Side-chain chemistry of a minibinder against a DUF1090 domain-containing protein

The binding site on this DUF1090 domain-containing protein from Burkholderiales poses a problem of mixed chemistry. Its largely helical surface is rich in glutamate and aspartate, yet nonpolar side chains lie among the charges, and a binder must accommodate both while displacing the water around them. All structures and outcomes described here come from computational prediction rather than measurement, and real binding may differ.

Target sequence: MTANFKHILAAGTLGLSLSFAHAADTTPPTTNDGKLTSEQARDLKTESKAEYKARKKVAEAQEGLDVADCKTSNLDSKNERDCKHDAKQMSKESKKEAKQIYKEEKADIKALKE

Starting design, a helical minibinder of 68 residues: SPPRSALQRRALVRQMFAVLVALLPSLSMKQFNAIQESEARILKDKTMSLDEAKAQFQRDVEEIRRRN

Computed backbone of the complex, before any changes:
Amino acid sequence: MTANFKHILAAGTLGLSLSFAHAADTTPPTTNDGKLTSEQARDLKTESKAEYKARKKVAEAQEGLDVADCKTSNLDSKNERDCKHDAKQMSKESKKEAKQIYKEEKADIKALKE
Amino acid sequence: SPPRSALQRRALVRQMFAVLVALLPSLSMKQFNAIQESEARILKDKTMSLDEAKAQFQRDVEEIRRRN
Repeated sequence: MTANFKHILAAGTLGLSLSFAHAADTTPPTTNDGKLTSEQARDLKTESKAEYKARKKVAEAQEGLDVADCKTSNLDSKNERDCKHDAKQMSKESKKEAKQIYKEEKADIKALKE
Repeated sequence: SPPRSALQRRALVRQMFAVLVALLPSLSMKQFNAIQESEARILKDKTMSLDEAKAQFQRDVEEIRRRN
């Protein structure tokens, strides 16, 4: 992979849209038949971990909005407590799924490391 | 053929997350969780090709979004 991701996108701009864009997603470059160097593995794990943290932050933000909605919905005290409990449980489930995605990615990286 | 490169699988996960984020304002927390569960199931199936994985994710997202 060339070091200049932005240069590869010369027709456009910065590389943010490339990872989502249809053209670049079909065949990412490889240099070793799908095997990873130690440096490549570390970089992919760093990206994967950063995305996991981002997914957790999204879950926490959604929980905060749900809890605020619980408070403003004019529920009685029991309904408010149940509402908040459900919001917290759904956020916990979201973080669990985010962790599972990260776990699978780490396993992929480890399996292909050379 | 199944994706065999960690680069291909990382790119897939990045794309799935980008879709999830783009849909975020229109999703309930329940729908958000269901989409992440779909991502995890797709990744766990090591025999699924990249094209199959993308197609399955799109079908799952469409189905989840139809739920109220």

Each step makes one or more swaps in the binder and is compared with the baseline, the best design up to that point.

1. According to the prediction, the N33R variant binds the target about as well as the baseline. In the binder's second helix, Asn33 hydrogen-bonds to target Ser94 and the backbone of Met90. Arginine gives up these bonds to lie against target Glu93, and the binder shifts its position. The gains and losses may simply cancel, and the swap is not kept.

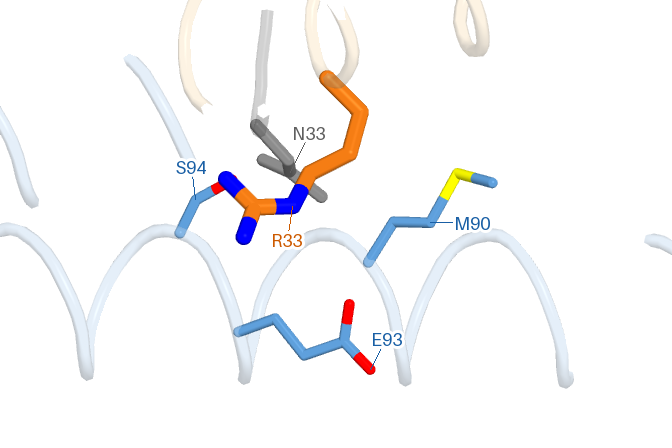
N33R near target Met90, Glu93 and Ser94, with the old side chain in gray, the new one in orange and target residues in blue. Only one of the repeated predictions is pictured each time, with dashes for its possible hydrogen bonds; a bond that most other predictions lack is treated as absent in the text.

2. Together, Q15A and Q36M seem to enhance predicted affinity. In the binder's first helix, Gln15 touches target Phe20, whereas the smaller alanine also meets Ala23 and Ala24. In the second helix, Gln36 hydrogen-bonds to target Arg55 and Ser94, while methionine rests against Arg55, Glu97 and Ala98. Closer nonpolar packing may explain the gain, although neither swap can be credited alone. Both enter the baseline.

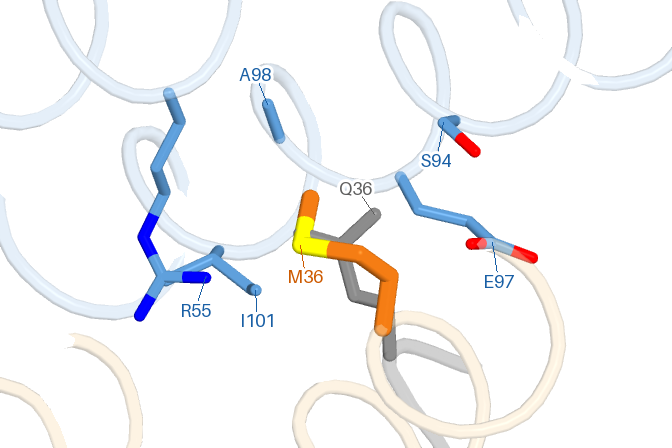
Q36M with target Arg55, Ser94, Glu97, Ala98 and Ile101.

3. Against the target, the N33R form of this new baseline is predicted to perform better. Binder Asn33 here hydrogen-bonds to target Ser94 and Glu97; arginine instead forms a salt bridge with Asp86 and preserves the contact with Met90. That bridge is absent in step 1, which suggests that the value of a long, charged side chain depends on how its neighbours position it. The swap is carried forward.

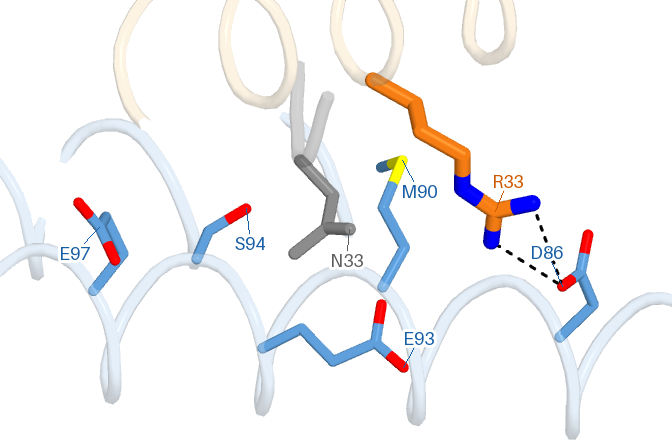
N33R with target Asp86, Met90, Glu93, Ser94 and Glu97.

4. What is modeled in this case is R10I, and it appears to enhance binding. Arg10, in the binder's first helix, forms salt bridges with target Glu47, Glu51 and Glu105. Isoleucine forfeits them and settles against target Leu44 and Glu105. Exposed salt bridges compete with water and often contribute little, so covering the leucine may be worth more. Ile10 joins the baseline.

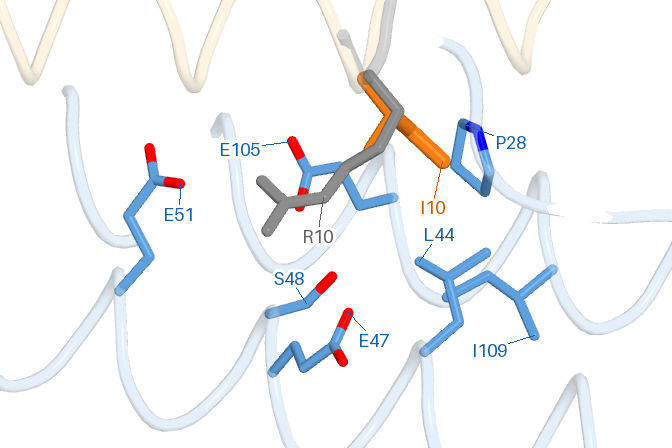
R10I amid target Leu44, Glu47, Glu51 and Glu105.

5. Per the model, L7Q with A18M probably impairs recognition of the target severely. Both lie in the binder's first helix. Leu7 contacts target Pro28, Thr30 and Leu112, while glutamine meets Thr27 and Leu112. Binder Ala18 has no stable partner, and methionine reaches target Ser19, Phe20 and Ala23. Either added polarity or added bulk could unseat the helix, whose Ile10 loses its earlier partners. Neither swap is kept.

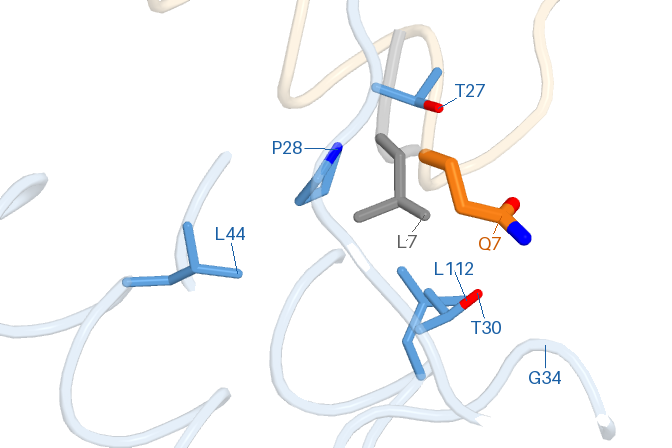
L7Q beside target Thr27, Pro28, Thr30 and Leu112.

6. According to the prediction, the variant with L12F and F32L binds far worse than the baseline. Binder position 12, in the first helix, touches target Phe20 with either side chain. In the second helix, Phe32 spans target Val58, Gln62 and Met90, but leucine reaches only Gln62. Losing the ring's broad nonpolar surface is a plausible cause, though L12F may contribute. The baseline stands.

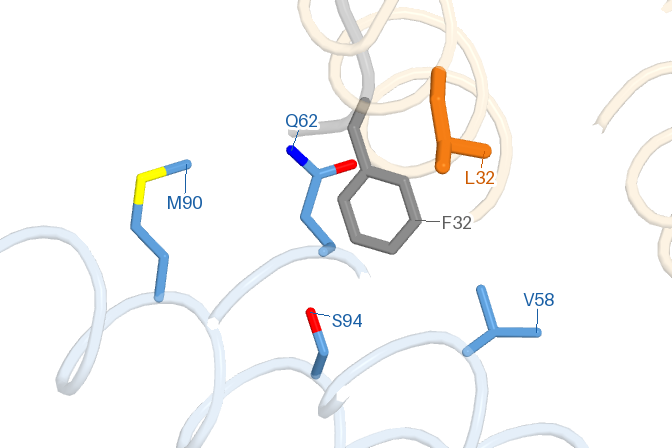
F32L with target Val58, Gln62, Met90 and Ser94.

7. The L50F form is computed to perform far worse than the baseline. Leu50, in the binder's third helix, only grazes target Ala24 and Asp25, and phenylalanine likewise grazes Ala24. These local contacts do not explain so large an effect. The ring may disturb the binder's first helix, where Ile10, Leu12 and Ala15 lose target Leu44, Phe20 and Ala24, respectively. Leucine stays.

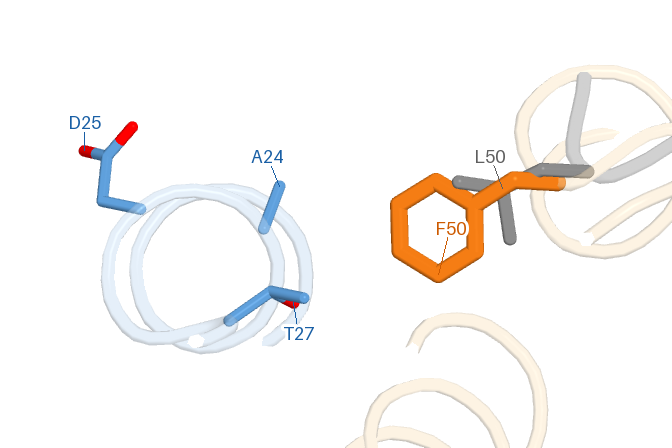
L50F near target Ala24, Asp25 and Thr27.

8. The swap modeled here is M36H, and it appears to impair binding. In the current baseline, binder Met36 makes only glancing contact with target Arg55 and Ser94. Histidine lies against target Met90 and Ser94 and hydrogen-bonds to Ser94 and Glu97, while contacts along the binder's first helix rearrange. As perhaps with the original glutamine, hydrogen bonds here may not repay the cost of removing water from a polar group. Methionine is retained.

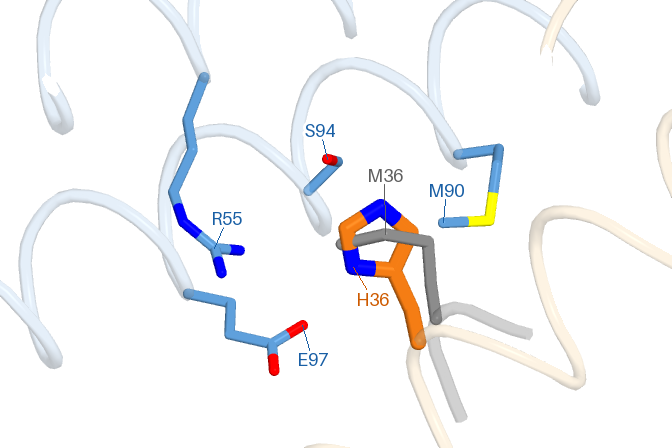
M36H with target Arg55, Met90, Ser94 and Glu97.

9. Per the model, R33F with R65Y probably causes a large loss of recognition. Phenylalanine at binder position 33 contacts target Met90, Glu93 and Glu97 but cannot reproduce the salt bridge to Asp86. In the third helix, tyrosine rests on target Thr13, which Arg65 only brushes. The binder also shifts. Removing a positive charge from an acidic patch is a likely liability, but the two effects are not separated. Both swaps are dropped.

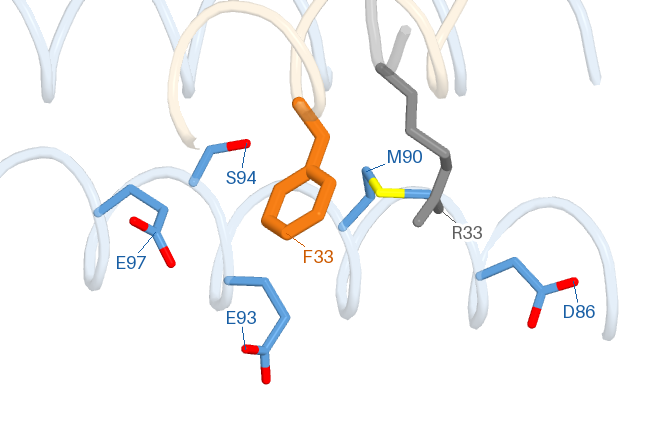
R33F among target Asp86, Met90, Glu93 and Glu97.

10. The variant carrying A11S and A15E is predicted to bind far worse than the baseline. In the binder's first helix, Ala11 sits against target Thr27, and Ala15 against Phe20, Ala23 and Ala24. Serine merely skims the target loop from Thr26 to Pro28, and glutamate leaves the nonpolar patch for a faint contact with Thr26. A larger, charged group presumably suits that patch poorly, although serine may share responsibility. Both alanines remain.

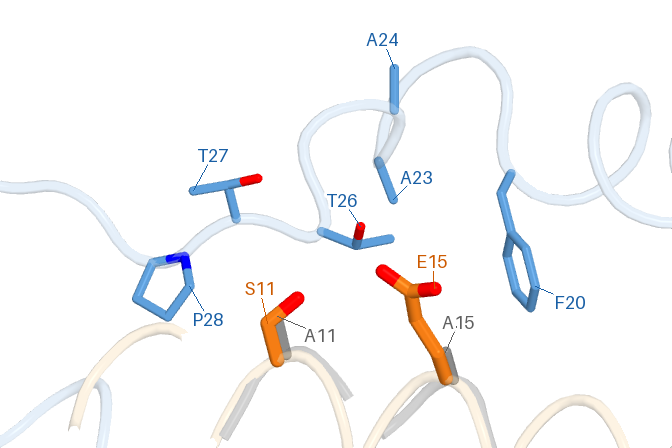
A15E and A11S with target Phe20, Ala23, Ala24, Thr26, Thr27 and Pro28.

11. R14Y and V19L, both in the binder's first helix, together seem to diminish predicted affinity. Tyrosine lies along target Glu47 and Glu51 without the salt bridge that arginine makes to Glu47. Leucine keeps valine's contact with target Phe20 but loses Leu16. The cost could reflect lost charge pairing, a poorer nonpolar fit or both, and the pair is set aside.

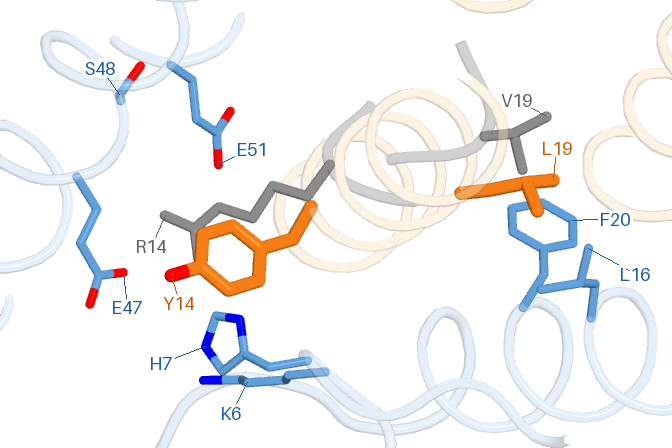
R14Y and V19L with target Leu16, Phe20, Glu47 and Glu51.

12. Against the target, the form with I10H and A11Y is expected to perform far worse than the baseline. Histidine retains isoleucine's contact with target Leu44, adds Ser48 and hydrogen-bonds to Glu105. Tyrosine loses alanine's contact with target Thr27 and scarcely reaches Thr26. The binder may need a nonpolar residue at position 10, a small one at position 11, or both. Neither swap is adopted.

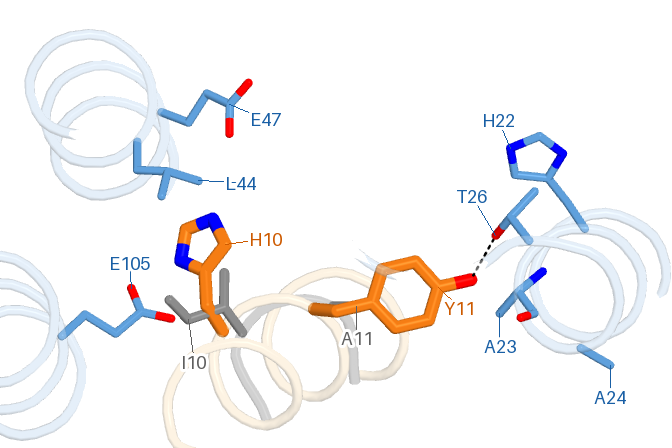
I10H and A11Y near target Thr26, Leu44, Glu47 and Glu105.

13. What is modeled in this case is F17D, and it appears to impair binding greatly. Phe17, in the binder's first helix, covers target Glu51, Ala54, Arg55 and Val58. Aspartate abandons this packing and places a negative charge near Glu51, and the binder moves on the target. Lost nonpolar surface and charge repulsion probably act together. Phenylalanine is kept.

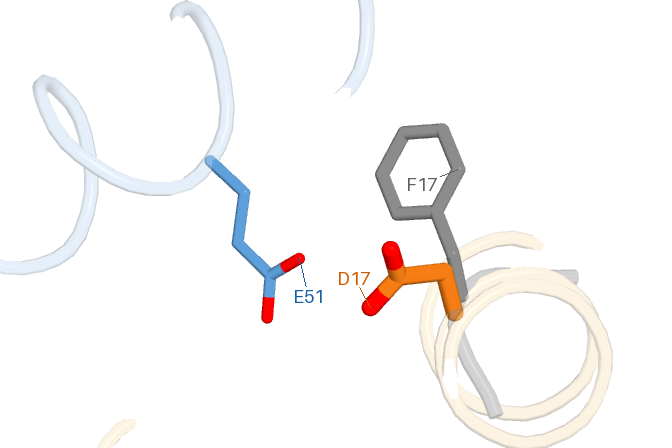
F17D near target Glu51, with the old binder laid onto the new pose.

14. Per the model, A40K probably leaves recognition of the target intact. Ala40, in the binder's second helix, lightly touches target Glu97. Lysine makes fuller contact with it but forms no salt bridge, and the other contacts are unchanged. Placing a positive charge near an acid thus seems insufficient for a gain. The baseline keeps alanine.

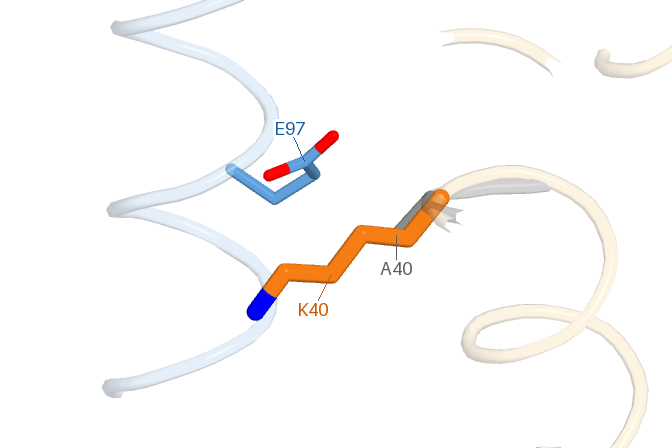
A40K beside target Glu97.

15. According to the prediction, the A15I variant binds worse than the baseline. Binder Ala15 fits against target Phe20, Ala23 and Ala24, whereas isoleucine finds no lasting contact, and binder Leu12 also loses target Phe20. Since isoleucine is nonpolar, size or branching is the likely problem. This reading agrees with the paired swaps of steps 2 and 10, in which the designs with alanine fare better. Alanine stays.

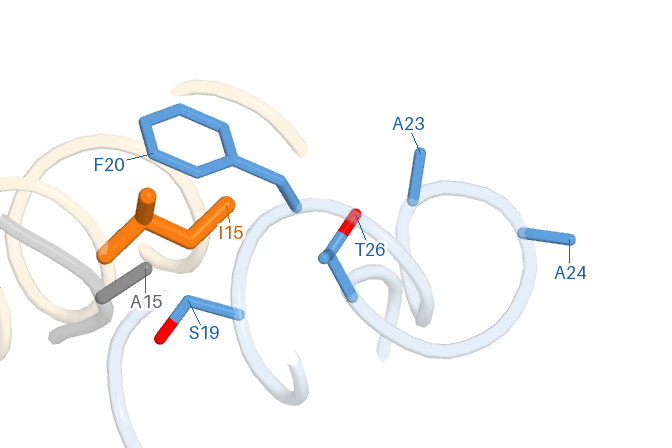
A15I with target Ser19, Phe20, Ala23, Ala24 and Thr26.

16. V19E seems to diminish predicted affinity sharply. Glutamate at binder position 19 touches target Leu16 and Phe20 just as valine does, but it brings a charge against nonpolar side chains, probably at the expense of its hydration. Elsewhere, binder Ile10 loses target Leu44 and Glu105, and the backbone of binder Val13 loses its hydrogen bond to target Arg55. The swap is rejected.

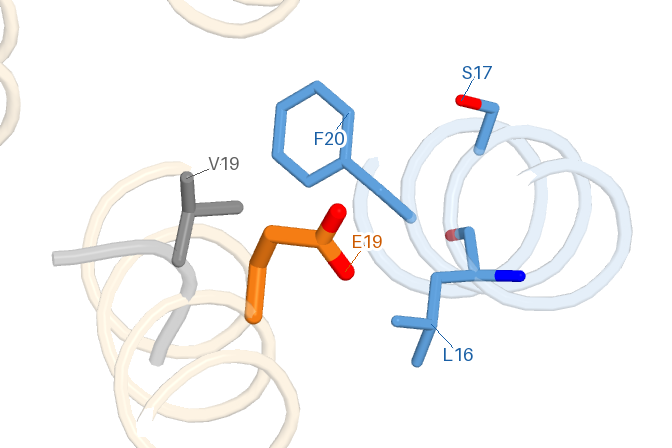
V19E with target Leu16, Ser17 and Phe20.

The best design overall is the baseline reached in step 4. It carries R10I, Q15A, N33R and Q36M, is predicted to bind far better than the starting design, and has a confidently modeled interface.

Final sequence: SPPRSALQRIALVRAMFAVLVALLPSLSMKQFRAIMESEARILKDKTMSLDEAKAQFQRDVEEIRRRN

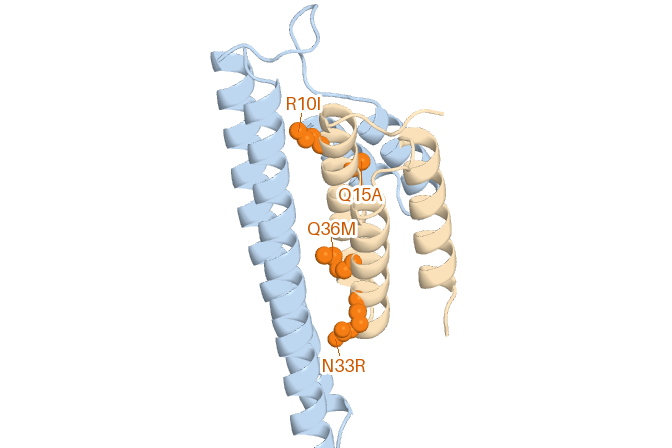
The whole final complex, with the target in pale blue, the binder in pale orange and side chains that differ from the start as orange spheres.

The predictions favor a binder whose first helix presents a closely fitted, mostly nonpolar face. This means isoleucine at position 10 against target Leu44, a small alanine at 15 against target Phe20, Ala23 and Ala24, phenylalanine at 17 across target Ala54 and Val58, and valine at 19 against target Leu16 and Phe20. On the second helix they favor methionine over histidine at 36, and arginine at 33 where it can reach target Asp86. Binder Leu7, Ala11, Arg14 and Phe32 also appear worth preserving, although that evidence comes from paired swaps, while position 40 accepts alanine or lysine.

The predictions disfavor acidic side chains at binder positions 17 and 19, and added bulk at 15 or 50. Despite the target's acidity, they do not consistently reward extra hydrogen bonds or positive charge. They favor nonpolar side chains sized to their patches, with charge placed where it can pair without displacing that packing.